# Nanobody interface with an Alphaproteobacteria SIP domain-containing protein

Target, the SIP domain-containing protein: MSEGDTCQFFGLRRSLDLTDLGAPIVLFGDETSFGLAAALRDSLQAGGALHLFETTDIAESRPVLDSIGLGEARLIARNADHTHLATAESELLRLGANGAQFVLTGKASSIQRVGRALKTAGVASSRIRAKAYWAPGKTGLD

Starting nanobody: QVQLQESGGGLVQPGGSLRLSCAASGTIFGLFRMGWYRQAPGKERELVASITSRDRTKYAESVEGRFTISRDNVKNTLYLQMNSLKPEDTAMYYCRDDYFGSWGQGTQVTVSS

Backbone model:
Amino acid sequence: MSEGDTCQFFGLRRSLDLTDLGAPIVLFGDETSFGLAAALRDSLQAGGALHLFETTDIAESRPVLDSIGLGEARLIARNADHTHLATAESELLRLGANGAQFVLTGKASSIQRVGRALKTAGVASSRIRAKAYWAPGKTGLD
Amino acid sequence: QVQLQESGGGLVQPGGSLRLSCAASGTIFGLFRMGWYRQAPGKERELVASITSRDRTKYAESVEGRFTISRDNVKNTLYLQMNSLKPEDTAMYYCRDDYFGSWGQGTQVTVSS
């Protein structure tokens, strides 16, 4: 989480329903997603799972992820102009073209951008689950 | 879809060496754990070696020290270097991508005197 952002956190996981989401799965998110990823680690990995996180500090995040069994997660450093998301979009679009299904979590604007890119490329909405955990300067995402 | 094509198998004498290659189609190579598996006639398919997206490797005990898994993300190719081959290494060898669950068609390795 960037020190420069005003942010609010939302209830975690209470409304995120993964019941009908099949394998293989990619979980996209950020540091706020690490808890969910750890909680789902075994169930996601049983059917093919990959974790892609935008993070403020890769060197800080890597040891945390290693300690919770997610050391193979793909990390992309966040930048202020959000151009890092083009890399994330490119990788997620390639995964989607090969049949991956998506859990999009973390920052609301990142989720909206990535989700739009996937839908524009033809990924059916039934293959996408999204739950925003925070947004700069905003209250409530319902 | 990811498609996998193995090559490099053949007939070799005990103590010999072979290098297997697995060419992967697509632009997503290198993001997943991949592995080499083998299956002898009448036996279950078994893991021989695996390599993760961060190049962490694991080997079956029966091949450790003799086999080396590696990959080239530019050529989208997975390798298995097999040294000091033994008759019990005779099998069909398959590469597999552990994320999409894709298998190649296999390449035969036969070790006999």
């Amino acid at each position: 989480m960037s020190e420069g952002d005003t942010c609010q956190f939302f209830g975690l996981r209470r409304s995120l329903d993964l019941t009908d989401l099949g394998a293989p799965i990619v979980l996209f998110g950020d540091e706020t997603s690490f808890g969910l990823a750890a909680a789902l680690r075994d169930s996601l990995q049983a059917g093919g799972a990959l974790h892609l996180f935008e993070t403020t500090d890769i060197a800080e995040s890597r040891p945390v992820l290693d300690s919770i069994g997610l050391g193979e997660a793909r990390l992309i450093a966040r930048n202020a102009d959000h151009t890092h998301l083009a890399t994330a979009e490119s990788e997620l679009l390639r995964l989607g073209a090969n049949g991956a299904q998506f859990v999009l979590t973390g920052k609301a604007s990142s989720i909206q951008r990535v989700g739009r890119a996937l839908k524009t490329a033809g990924v059916a909405s039934s293959r996408i689950r999204a739950k925003a955990y925070w947004a700069p300067g905003k209250t409530g995402l319902d | 879809q990811v498609q996998l094509q193995e090559s490099g198998g053949g007939l070799v004498q005990p103590g010999g060496s072979l290098r297997l290659s697995c060419a992967a189609s697509g632009t997503i190579f290198g993001l997943f754990r991949m592995g080499w598996y083998r299956q002898a006639p009448g036996k279950e398919r078994e893991l021989v070696a695996s390599i993760t997206s961060r190049d962490r490797t694991k080997y079956a005990e029966s091949v450790e020290g003799r086999f080396t898994i590696s990959r080239d993300n530019v050529k989208n190719t997975l390798y298995l270097q097999m040294n000091s081959l033994k008759p019990e290494d005779t099998a069909m060898y398959y590469c597999r991508d552990d994320y999409f669950g894709s298998w190649g068609q296999g390449t035969q390795v036969t070790v006999s005197s």

All structures and effects are computed rather than measured, and come from comparing predicted interfaces.

## CDR3 and the CDR2 arginine

The first variant combines Y99H and F100A in the binder's CDR3 (numbered sequentially). Y99 lies against target P24, I25, G48, A49, L50, L95 and A100 and hydrogen-bonds to the I25 and V26 backbone, while F100 touches target P24, L95, N98 and A100. The variant is predicted to bind far worse. It has no reliable placement, probably because this largely nonpolar patch needs more hydrophobic bulk.

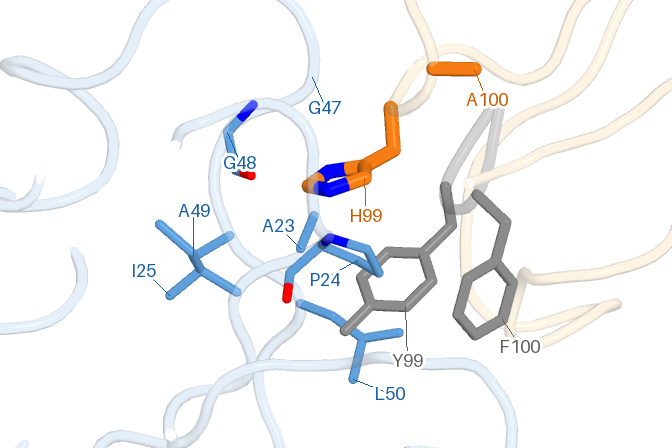
Y99H and F100A near target P24, I25 and L50, with old side chains gray, new ones orange and target residues blue. Throughout, dashed lines are the polar contacts of just the one model drawn; some don't hold up in repeat predictions, and the text doesn't count them.

R54K changes a CDR2 arginine that touches target R62 and E72, forms a salt bridge with D66 and hydrogen-bonds to G71 and E72. Predicted affinity is much lower, and the binding mode becomes uncertain. Lysine keeps the charge, so arginine's flat, hydrogen-bonding guanidinium group may be what matters.

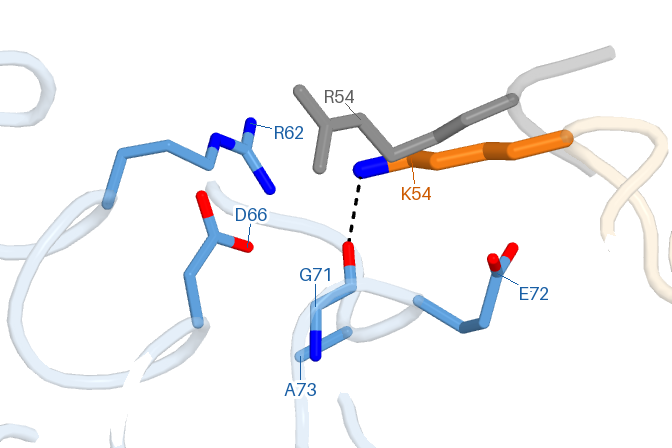
R54K beside target R62, D66, G71 and E72.

F100T replaces the ring that meets target P24, L95, N98 and A100. This alone is predicted to diminish binding sharply. No dependable complex emerges, suggesting that small, polar threonine cannot cover this surface.

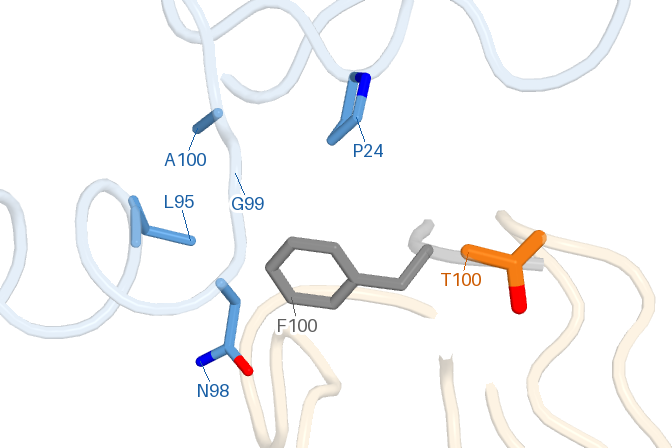
F100T with target P24, L95, N98 and A100.

D98P alters a CDR3 residue that only grazes target G48. The variant is predicted to bind worse. Proline makes no stable contact, and binder Y99 gains target G47 but loses A100 and I25, including the I25 hydrogen bond. Proline's constrained backbone may shift its neighbor.

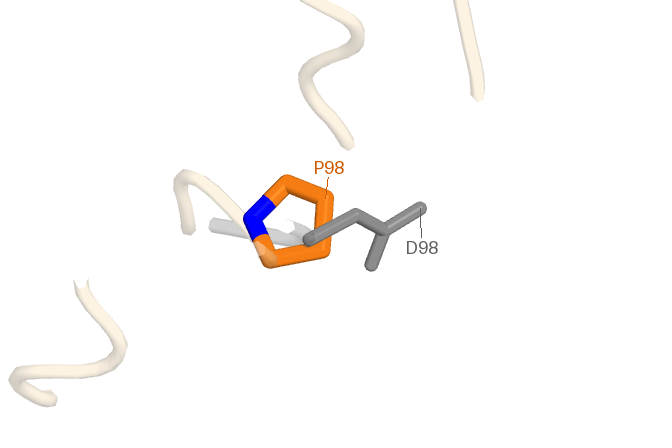
D98P, with no target residue close enough to draw.

## CDR1 and neighboring loops

I28V and F32L come together in CDR1, where I28 rests on target R94 and N98, and F32 brushes target L50. The pair is predicted to boost binding, and this variant succeeds the starting design as the parent sequence. V28 touches target R94 and L95, L32 has no lasting contact, and binder Y99 loses target I25 and A100. Valine may fit the target helix better, but neither replacement is tested alone.

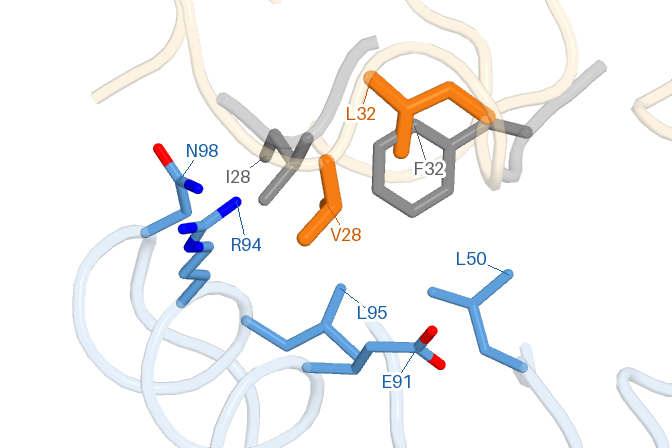
I28V and F32L near target L50, R94, L95 and N98.

L31F and R33Y replace a leucine lying against target R74 and E91 and an arginine that skims target G47. Predicted affinity is lower. F31 adds target L50 and L95, and Y33 reaches target E72, so the contacts do not explain the decline.

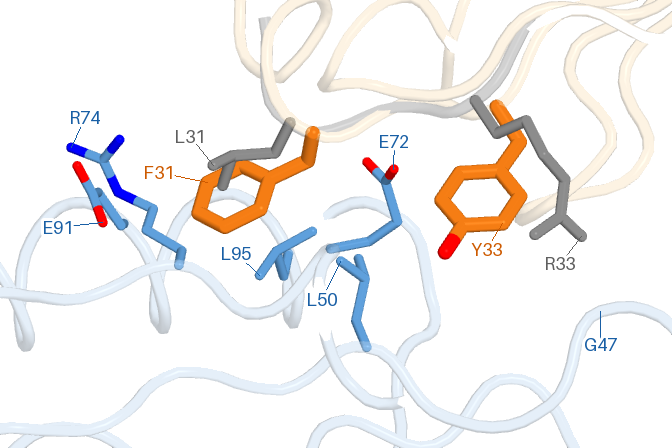
L31F and R33Y among target L50, E72, R74, E91 and L95.

S53L in CDR2 accompanies Y99K in CDR3. In the parent sequence, S53 hydrogen-bonds to target E72, and Y99 touches target P24, A49 and L50. The variant is predicted to bind much worse, and its position is unresolved. Leucine's side chain cannot hydrogen-bond and lysine brings charge to a nonpolar patch; either could be responsible.

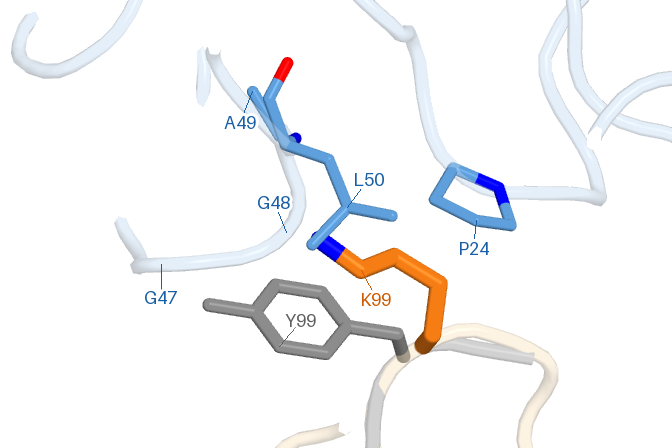
Y99K overlaid on the parent's pose, near target P24, A49 and L50.

L31R and T52H change the CDR1 leucine beside target R74 and E91 and a CDR2 threonine that hydrogen-bonds to target E72. Together they are predicted to diminish binding greatly, leaving no trustworthy arrangement. The new arginine might repel target R74, or histidine might crowd E72.

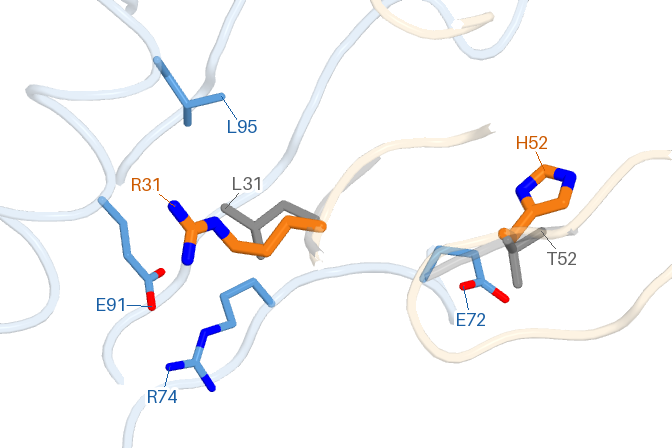
L31R and T52H overlaid on the parent's pose, near target E72, R74 and E91.

## The CDR3 aromatic pair

F100Y adds a hydroxyl to the binder ring seated against target P24, L95, N98 and A100. Predicted affinity is far lower. The complex cannot be modelled with confidence; perhaps the site offers the hydroxyl neither room nor a partner.

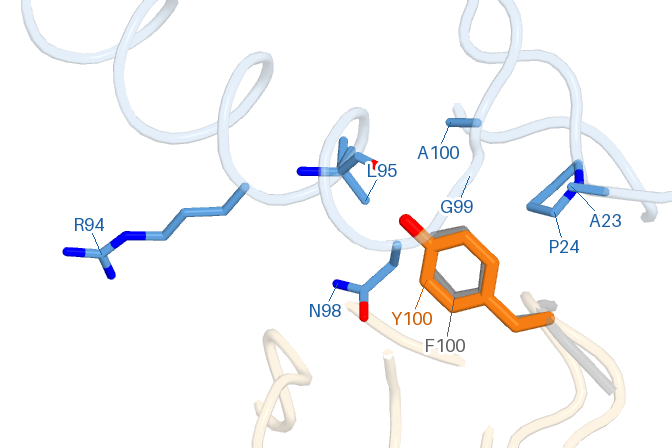
F100Y overlaid on the parent's pose, with target P24, L95, N98 and A100.

Y99W enlarges the adjacent ring, which contacts target P24, A49 and L50. This variant is predicted to bind worse. Tryptophan keeps those partners and adds target I25 and G48, so the cost may lie in its shape, though the contacts do not show why.

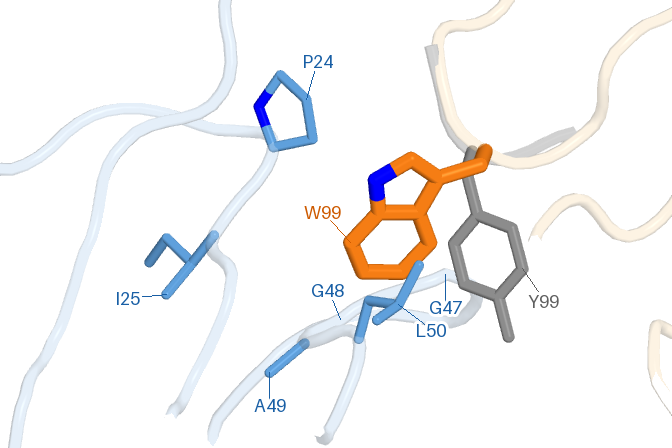
Y99W against target P24, I25, G48, A49 and L50.

R54D and F100M replace the CDR2 arginine at target R62, G71 and E72 and the ring at target P24, L95, N98 and A100. The combination is predicted to diminish binding severely, and no clear binding mode remains. Aspartate could repel target E72, and flexible methionine may substitute poorly for a flat ring.

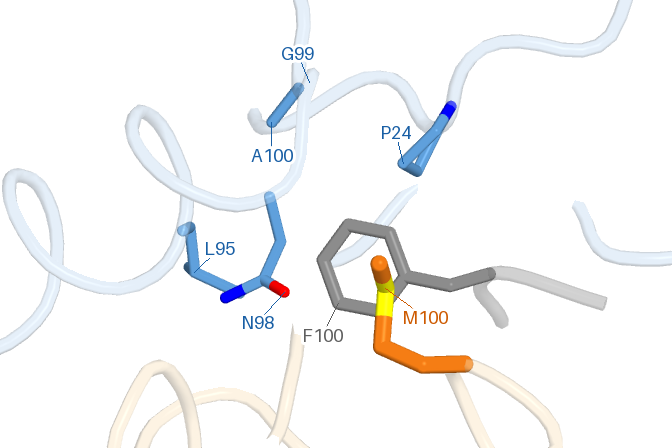
F100M beside target P24, L95, N98 and A100.

Y99F removes the hydroxyl from the ring facing target P24, A49 and L50. Predicted affinity is higher, and the replacement joins the parent sequence. F99 retains those contacts and adds target I25 and V26. A plain phenyl ring probably suits this nonpolar patch better than a more polar or larger one.

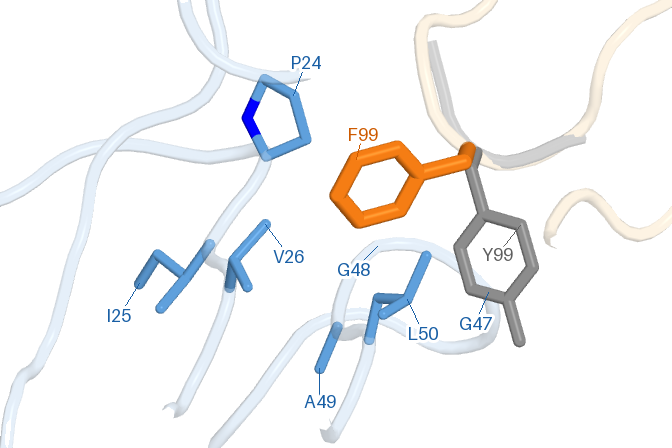
Y99F with target P24, I25, V26, A49 and L50.

## The CDR1 backbone

G30S gives a side chain to a binder position with no consistent target contact. The variant is predicted to bind better and becomes the parent sequence. Serine makes no steady contact either, but binder T27 gains a hydrogen bond to target N98, binder V28 reaches target E91, and binder S53 bonds to the target's E72 backbone. The effect appears indirect, possibly through a less flexible CDR1.

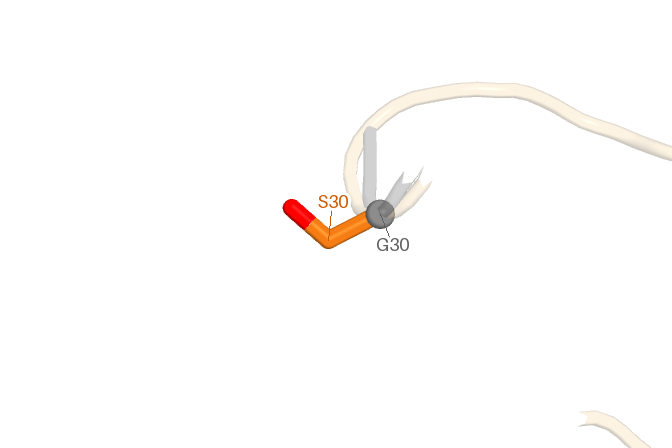
G30S, with no target residue near enough to show.

## The basic residues of CDR2

R54Y replaces the arginine that hydrogen-bonds to target G71 and E72 and sits against the like-charged R62. Predicted affinity is lower. Tyrosine instead meets target R74 and hydrogen-bonds to the L75 backbone. Binder R33 gains a salt bridge to target E72, among other new contacts, but binder V2, G26 and T27 lose target N98. As with R54K, this suggests that arginine helps position the nanobody.

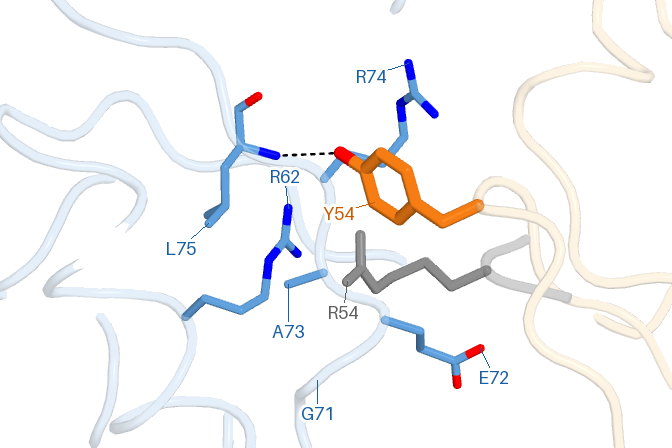
R54Y near target R62, G71, E72, R74 and L75.

R56K exchanges an arginine that forms salt bridges with target D66 and E72. Predicted binding is about unchanged, and the parent sequence keeps arginine. Lysine only brushes target E72, so these bridges seem to contribute little.

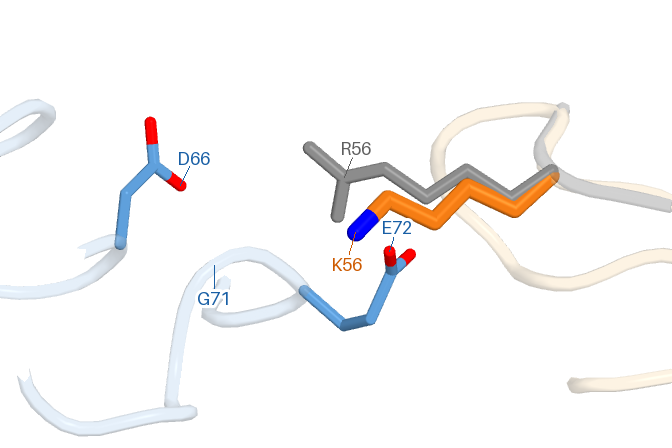
R56K near target D66, G71 and E72.

## CDR3 around target P24

F99W and F100T alter both binder rings: F99 touches target P24, V26, A49 and L50, and F100 touches target P24, L95, N98 and A100. The variant is predicted to bind far worse. W99 extends to target L95, N98 and A100 and hydrogen-bonds to the I25 backbone, while T100 keeps only target P24. Binder V28 and L31 lose target E91. One large ring apparently cannot stand in for two.

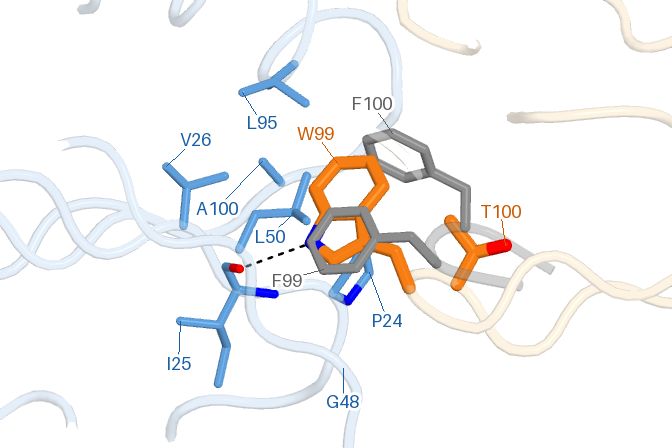
F99W and F100T among target P24, I25, V26, L50, L95 and A100.

## The whole interface

The best design carries I28V, G30S, F32L and Y99F and is predicted to bind far better than the starting nanobody, with a confidently modelled interface.

Final sequence: QVQLQESGGGLVQPGGSLRLSCAASGTVFSLLRMGWYRQAPGKERELVASITSRDRTKYAESVEGRFTISRDNVKNTLYLQMNSLKPEDTAMYYCRDDFFGSWGQGTQVTVSS

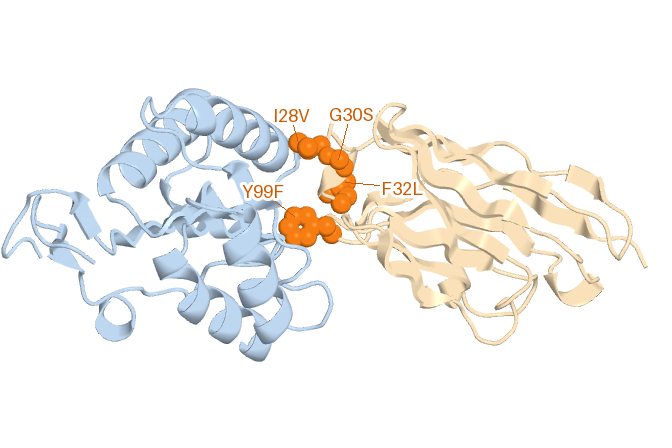
The final complex, with the target pale blue, the binder pale orange and side chains that differ from the start as orange spheres.

The predictions favor phenylalanine at binder positions 99 and 100, covering the nonpolar patch formed by target P24, V26, A49, L50, L95 and A100. In CDR2 they favor arginine at 54 near target G71, with the small hydroxyl-bearing T52 and S53 hydrogen-bonding to target E72. Binder position 56 accepts arginine or lysine. In CDR1 they favor serine at 30 and the V28 and L32 pair, with V28 against the target helix at E91, R94 and L95. Binder L31 stays beside target R74 and E91, while binder V2, G26 and T27 engage target N98.

The predictions argue against threonine or tyrosine at binder position 100, tryptophan at 99, proline at 98, and lysine or tyrosine at 54. Replacements at 31, 33, 52 and 53 lower predicted affinity in pairs, so their separate effects are unknown. Added bulk is a poor guide here, since larger side chains can touch more of this target and still be predicted to bind worse.